Improving a minibinder against a phosphoribosyltransferase domain-containing protein

The target is a phosphoribosyltransferase domain-containing protein from Spirochaetota.

Target sequence: MEKYYVSYNRIHSTMKDLAEQVKASGFEPDYIVAIGTGGFIPARMLKTNINRPILTVGIAYYDLNDNLMDHPHIIQWIDDADAKLKGKKLLLVDEVDDSRATIGYCLETLLTHNPEEIAVVVVHNKDKEKRGAIPPQVKRYFAGETMEDKWICYPWDADDILEHDKNC

Starting binder sequence: SDYEDYLEAARQIMEYIRAKEKELRELREEAERNGGSGALQEEIEAVERQIRQAKINALYPVEAAREAQQ

The predicted pose of the binder on its target:
Amino acid sequence: MEKYYVSYNRIHSTMKDLAEQVKASGFEPDYIVAIGTGGFIPARMLKTNINRPILTVGIAYYDLNDNLMDHPHIIQWIDDADAKLKGKKLLLVDEVDDSRATIGYCLETLLTHNPEEIAVVVVHNKDKEKRGAIPPQVKRYFAGETMEDKWICYPWDADDILEHDKNC
Amino acid sequence: SDYEDYLEAARQIMEYIRAKEKELRELREEAERNGGSGALQEEIEAVERQIRQAKINALYPVEAAREAQQ
């Protein structure tokens, strides 16, 4: 599978641009919701230009031994989520929309807390058949880049950042 | 209606796109006056990518609204 390397600088610029688009759309989130772990750094970069508290969630399709689970499961959720999220505007952030399975599951779970509105930001959207779905209540979806289905090498996954950057 | 809300969101992103298109024109004019540099060419390419993707994002609410009506 062809690899696609992305630098920290390019991601930082992408997240600034995504924040500008969110603001331009008129969506004013109360909370940023980061899907861990891939969404943590993108969400932190967004916060520089959308200064709202970050809430984190952990969702996995794999157990601790990397065995594929038959459904997603929650590793960590938002404490007191019903009270905290009711009537709130949420900006959900992940690094990649691959099959949409994790994002779709997270969106459905967030909606059970009766937020006012949810918008989605991803650094990358893979142009491929999606196994998950975005609920119709989600009116806004912002991708930093839509791309072919390639193996994305993110800088936060690199053991040697200097070698990683040579491939960007 | 939800459809009209989607259209308004798309219009607002189009204003952002127009501002970026102006930025791109200015960068290209600078490159013509001074000869392109590596840094300037990278900046041009970044703005081109931003414009391309912002247009895709602007279409999302229109596409979602069409699907909801079907």
């Amino acid at each position: 599978m062809e690899k696609y390397y992305v630098s920290y600088n390019r991601i930082h610029s992408t997240m600034k641009d995504l924040a500008e688009q969110v603001k331009a759309s008129g969506f004013e989130p109360d909370y940023i919701v980061a899907i861990g772990t891939g969404g943590f750094i993108p969400a932190r970069m967004l916060k520089t230009n959308i200064n709202r508290p970050i809430l984190t969630v952990g969702i996995a399709y794999y157990d601790l031994n990397d065995n594929l689970m038959d459904h997603p499961h929650i590793i960590q959720w938002i404490d007191d989520a019903d009270a905290k999220l009711k009537g709130k505007k949420l900006l959900l952030v992940d690094e990649v929309d691959d099959s949409r399975a994790t994002i779709g599951y997270c969106l459905e779970t967030l909606l059970t807390h009766n937020p006012e509105e949810i918008a989605v930001v991803v650094v990358h959207n893979k142009d491929k058949e999606k196994r998950g779905a975005i609920p119709p209540q989600v009116k806004r979806y912002f991708a930093g880049e839509t791309m072919e289905d390639k193996w994305i090498c993110y800088p936060w996954d690199a053991d040697d950042i200097l070698e990683h950057d040579k491939n960007c | 209606s939800d459809y009209e809300d989607y259209l308004e969101a798309a219009r607002q992103i189009m204003e952002y796109i127009r501002a970026k298109e102006k930025e791109l024109r200015e960068l290209r004019e600078e490159a013509e006056r001074n000869g392109g540099s590596g840094a300037l060419q990278e900046e041009i390419e970044a703005v081109e990518r931003q414009i391309r993707q912002a247009k895709i994002n602007a279409l999302y609410p229109v596409e979602a609204a069409r699907e909801a009506q079907q």

Every structure and binding effect described here is a computational prediction, not a measurement.

Trial 1 makes the binder substitutions A9Y+A46N+Q50Y, which are predicted to boost binding. On the first helix, Y9 lies against target S25, R140 and F142, where alanine only grazed R140. On the second, Y50 keeps glutamine's packing on target D17, adds T14 and hydrogen-bonds to the S13 backbone, while N46 makes little contact. The larger rings plausibly fill unused space, though neither is tested alone. All three substitutions are kept.

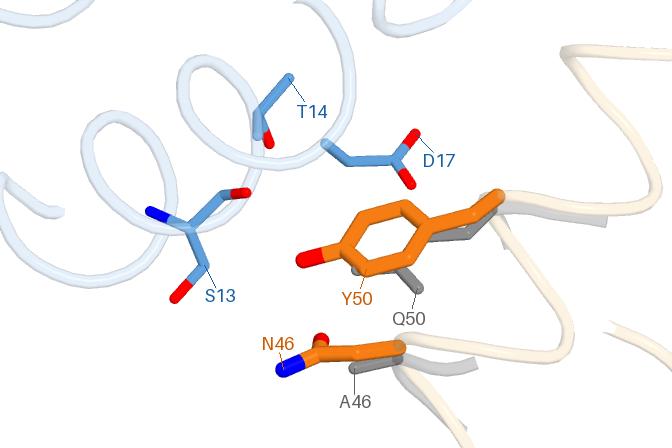
Q50Y and A46N near target S13, T14 and D17, with old side chains gray, new ones orange and target residues blue. Only one of the repeated predictions is pictured each time, with dashes for its possible hydrogen bonds; the description keeps to bonds found in a majority of the models.

Trial 2 tries Y6D+A54G+N57F, and computed binding goes down sharply. No reliable pose emerges. N57 had hydrogen-bonded to target Q21 and the A143 backbone, which a phenylalanine side chain cannot do, and glycine may also loosen the binder's second helix.

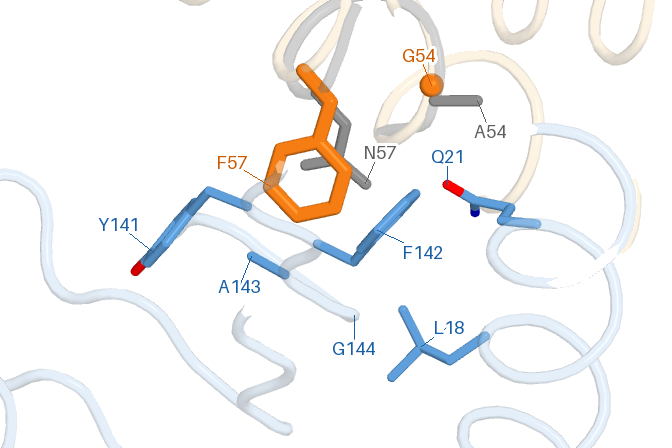
N57F and A54G laid onto the earlier pose, near target Q21, F142 and A143.

In trial 3, Q12G+P61Y leaves predicted binding about the same. Y61 gains a hydrogen bond to the target's Y141 backbone, but G12 gives up packing on target S25, and other contacts with target S25 and F142 fade. Gains and losses may cancel, and neither substitution is kept.

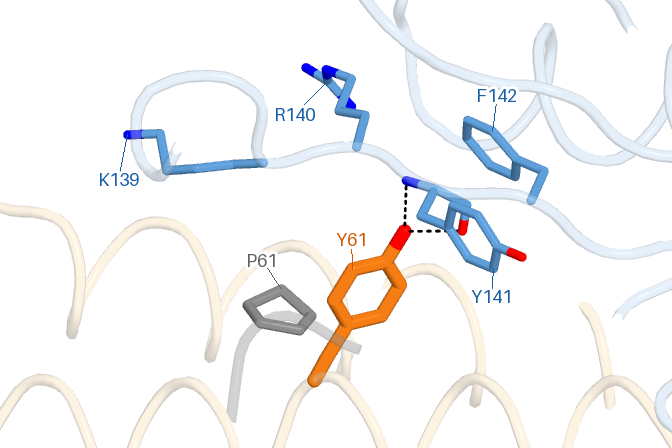
P61Y beside target K139, R140, Y141 and F142.

Trial 4, Q12G+Y50N+Y60A, is expected to reduce affinity. N50 hydrogen-bonds to target D17 but loses S13 and T14. A60 retains target Y141 without reaching I134 or K139. Shrinking two aromatic side chains probably costs more than the new bond returns.

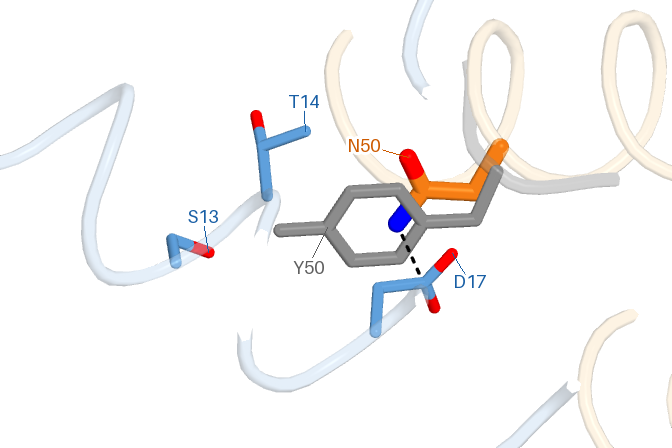
Y50N beside target S13, T14 and D17.

Trial 5 introduces I13H+Y16R+R49Y and is predicted to diminish binding greatly. The binder cannot be placed with confidence, so only the old contacts offer clues. I13 rested on target S25, Y16 bonded to target D17 while covering E20, Q21 and A24, and R49 bonded to target T14. Disturbing any of these could matter.

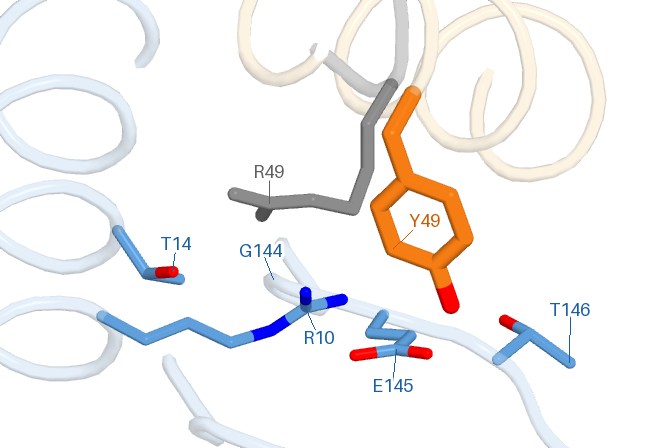
R49Y laid onto the earlier pose, near target R10, T14 and E145.

With K20R+Q53M+I56Y in trial 6, computed binding goes down. M53 still lies along target A143 to E145 but loses glutamine's hydrogen bonds to the target's T146 backbone and side chain. R20 keeps the salt bridge to target D17 but not to E20, and Y56 adds little. Lost polar contacts are the likely cost.

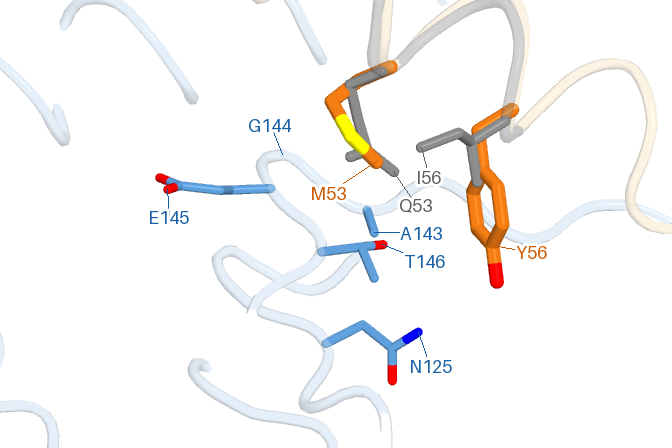
Q53M and I56Y near target N125 and A143 to T146.

Trial 7, Q12G+E32K, is expected to enhance affinity. G12 only brushes target A24 and S25, and position 32 has no lasting contact before or after, so direct contacts do not explain the gain. A subtle shift in fit might: Y6, I13 and Q53 gain packing on target K139, Q21 and T146, respectively. Both substitutions join the best design so far.

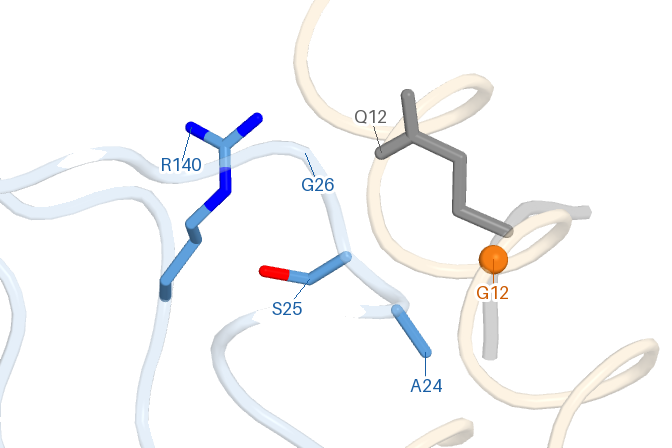
Q12G near target A24, S25 and R140.

In trial 8, Y9Q+K20E+I56H is predicted to diminish binding. Q9 hydrogen-bonds to target R140 but lacks the ring's packing there and on F142. The binder's new E20 trades a salt bridge with target E20 for a position near the negatively charged target D17, which is probably repulsive. H56 makes no lasting contact.

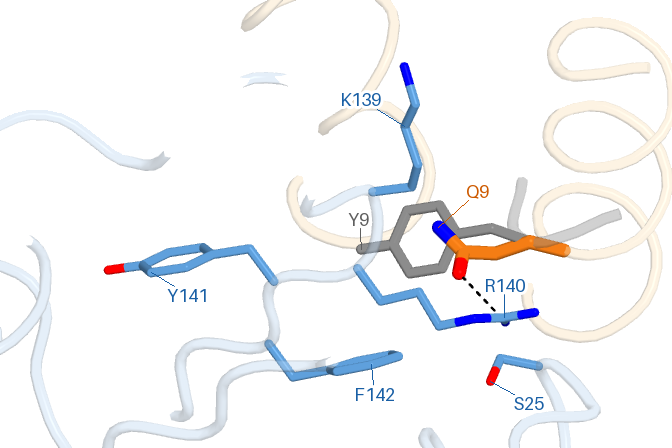
Y9Q beside target S25, R140 and F142.

Trial 9 tests Y9S+G12I+K20A, and computed binding goes down steeply. S9 bonds to the target's S25 backbone but no longer reaches R140, Y141 or F142, and I12 offers little in return. A20 loses its salt bridge, while nearby Y16 loses its hold on target D17 and Q21. The first helix appears to loosen at several points.

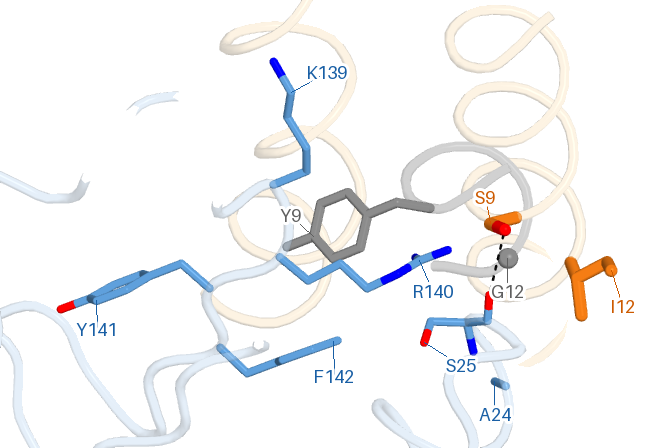
Y9S and G12I near target A24, S25, R140 and F142.

Trial 10 brings E8R+E23K+A58F, a combination predicted to boost binding. Position 8 gives up its salt bridge to target R140, which pairs with binder D5 instead, and binder K20 gains a bridge to target D17. Neither K23 nor F58 steadily touches the target, so the source of the gain is unclear. All three are carried forward.

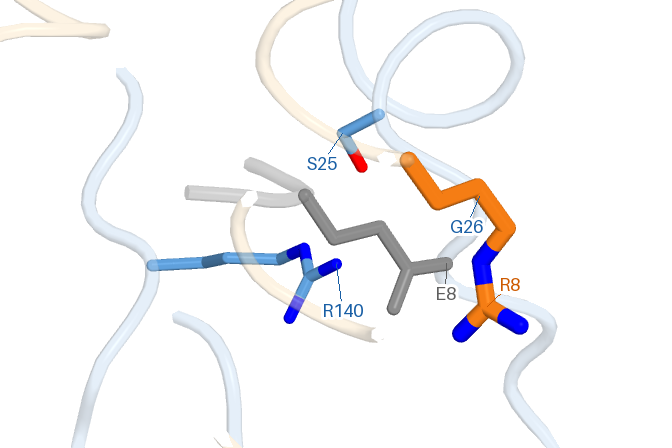
E8R near target S25, G26 and R140.

For trial 11, Y16Q+K20H+P61Y is expected to reduce affinity severely. No dependable pose is found. Glutamine lacks the ring that covered target E20 and Q21, and mostly neutral histidine is a poor replacement for lysine between target D17 and E20. Since P61Y was tolerated in trial 3, these two are the likelier causes.

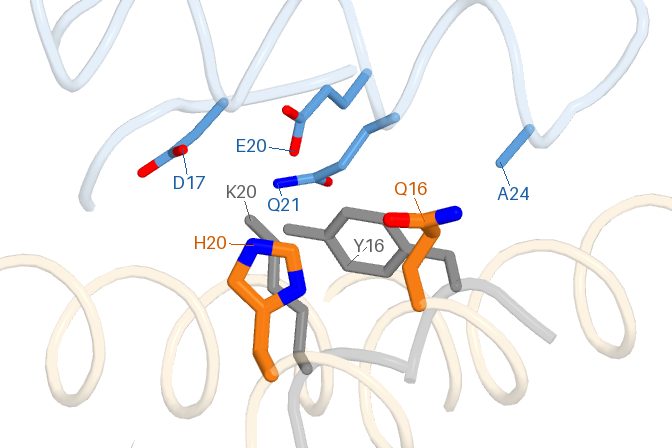
Y16Q and K20H near target D17, E20, Q21 and A24.

Trial 12 applies Y9L+R49Y+Y60M, and computed binding goes far down. L9 keeps target R140 and F142 but loses S25. Y49 hydrogen-bonds to target E145 instead of T14, and M60 loses the packing on target I134 and Y141. The cost may be spread across all three sites.

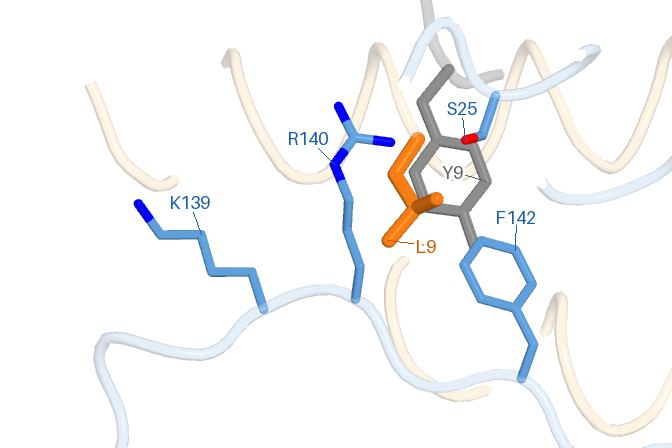
Y9L beside target S25, R140 and F142.

In trial 13, Y9V+G12H+P61D is predicted to diminish binding strongly. V9 scarcely reaches the target, and the binder loses both the D5 bridge to target R140 and Y60's packing on target I134. H12 and D61 bond to the backbone of target A24 and Y141, respectively, but apparently cannot compensate.

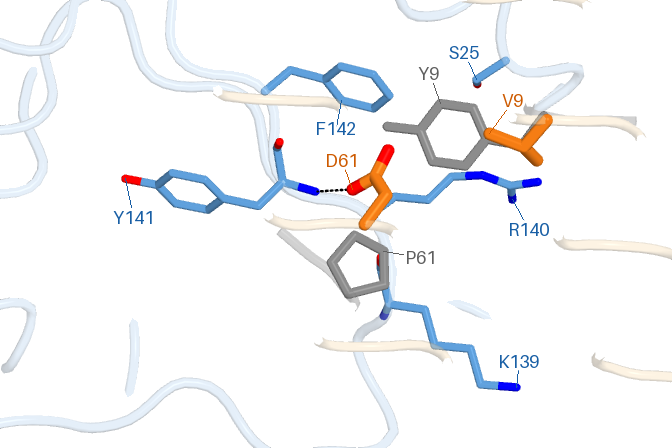
Y9V and P61D near target S25, R140 and Y141.

Trial 14, R49Y+Q53L+Y60F, is expected to reduce affinity by a wide margin. L53 cannot form glutamine's hydrogen bonds to target T146, echoing trial 6. Y49 again exchanges a bond to target T14 for one to E145, and F60 keeps target Y141 but not I134. The second helix's original hydrogen bonds seem hard to replace.

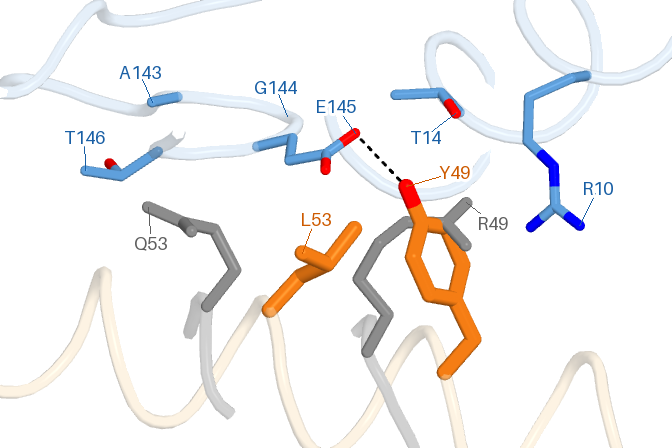
Q53L and R49Y near target R10, T14, E145 and T146.

With Y50S+N57D+P61Y in trial 15, computed binding goes down dramatically, and the pose becomes uncertain. Serine is probably too short to stand in for Y50 at target S13 and D17. Aspartate matches asparagine's shape, but it cannot donate a side-chain hydrogen bond and would put a charge against target F142.

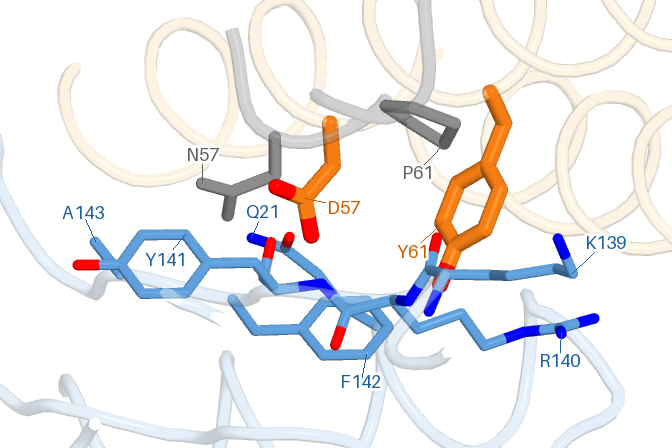
N57D and P61Y laid onto the earlier pose, near target Q21, Y141, F142 and A143.

Trial 16 makes G12N+N46S, which is predicted to diminish binding. N12 now rests on target A24, while S46 stays clear of the target. Binder D5 and Y9 both lose hold of target R140, which may outweigh new packing by binder F58 and Y60.

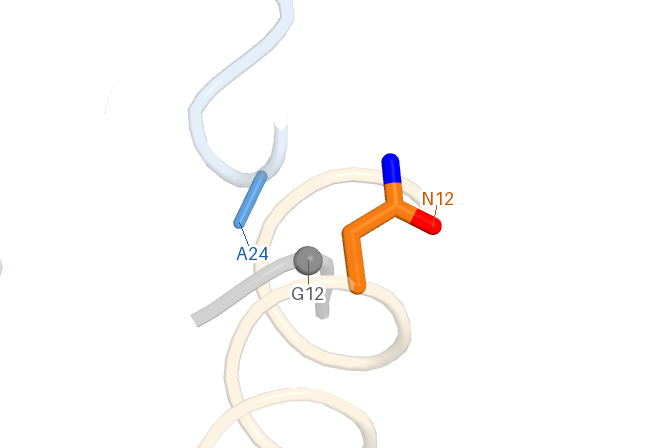
G12N beside target A24.

In trial 17, D5E+R8E+Y50Q is expected to reduce affinity. E5 loses the salt bridge to target R140 despite keeping its charge, and E8 does not recover its earlier one. Q50 still contacts target D17 but lacks tyrosine's bond to the S13 backbone. Either loss could contribute.

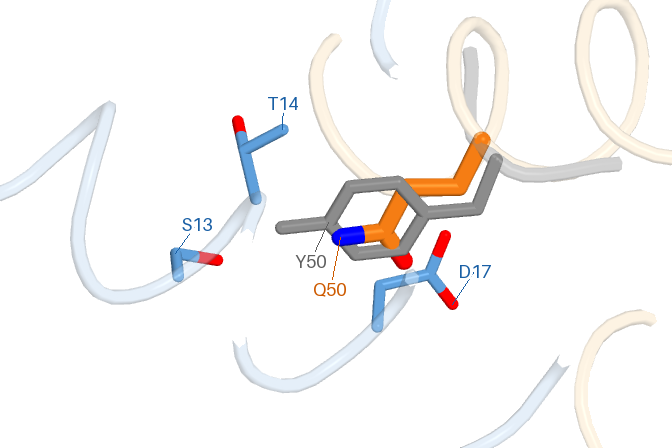
Y50Q beside target S13, T14 and D17.

Trial 18 tries Y9V+Y60F, and computed binding is essentially unchanged. V9 packs only against target R140, but F60 spreads over target I134, K139, R140 and Y141, and binder D5 switches its bridge to target K139. These gains may offset the smaller side chain, so neither tyrosine seems indispensable. The pair is not kept.

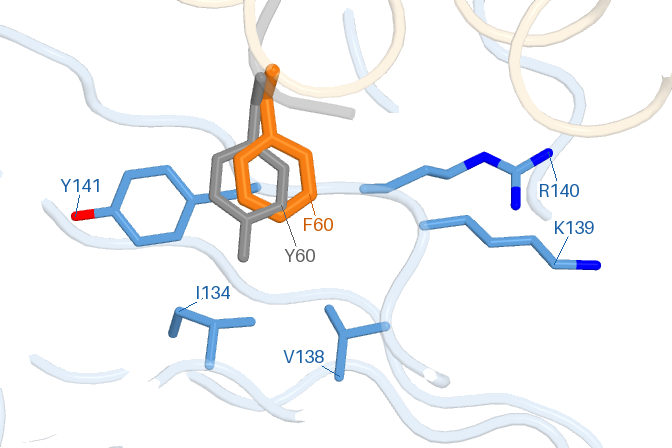
Y60F beside target I134, K139, R140 and Y141.

The best design overall comes from trial 10 and is predicted to bind far better than the start. It carries E8R+A9Y+Q12G+E23K+E32K+A46N+Q50Y+A58F.

Final binder sequence: SDYEDYLRYARGIMEYIRAKEKKLRELREEAKRNGGSGALQEEIENVERYIRQAKINFLYPVEAAREAQQ

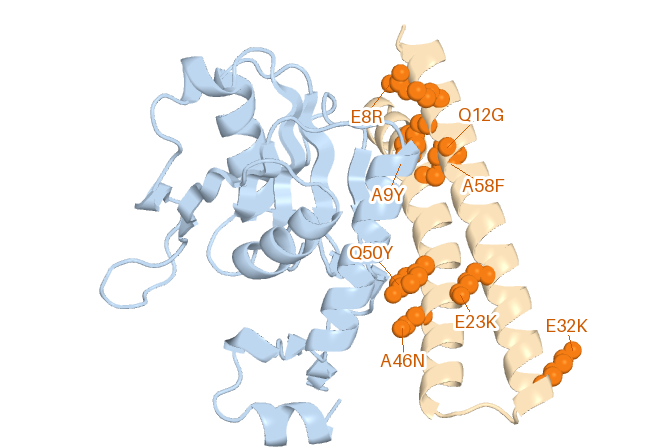
The final complex, with the target pale blue, the binder pale orange and side chains that differ from the start as orange spheres.

The predictions favor a binder that covers both the target helix from R10 to S25 and the target stretch from K139 to T146, although the preference at each position is inferred from combined substitutions. On the binder's first helix, they favor tyrosine at 16 to bond with target D17 and cover Q21, lysine at 20 to pair with target D17 and E20, and aspartate at 5 beside target R140. Tyrosine at 9 suits target S25, R140 and F142, though valine is tolerated alongside F60.

On the second helix, they favor side chains that combine packing with hydrogen bonds, often to the target's backbone: R49 to target T14, Y50 to target S13, Q53 to target T146, and N57 to target Q21 and A143. An aromatic ring at 60 covers target I134 and Y141. The predictions disfavor designs that replace the amides at 53 or 57, remove the positive charge at 20, put tyrosine at 49, or give up the rings at 16, 50 or 60.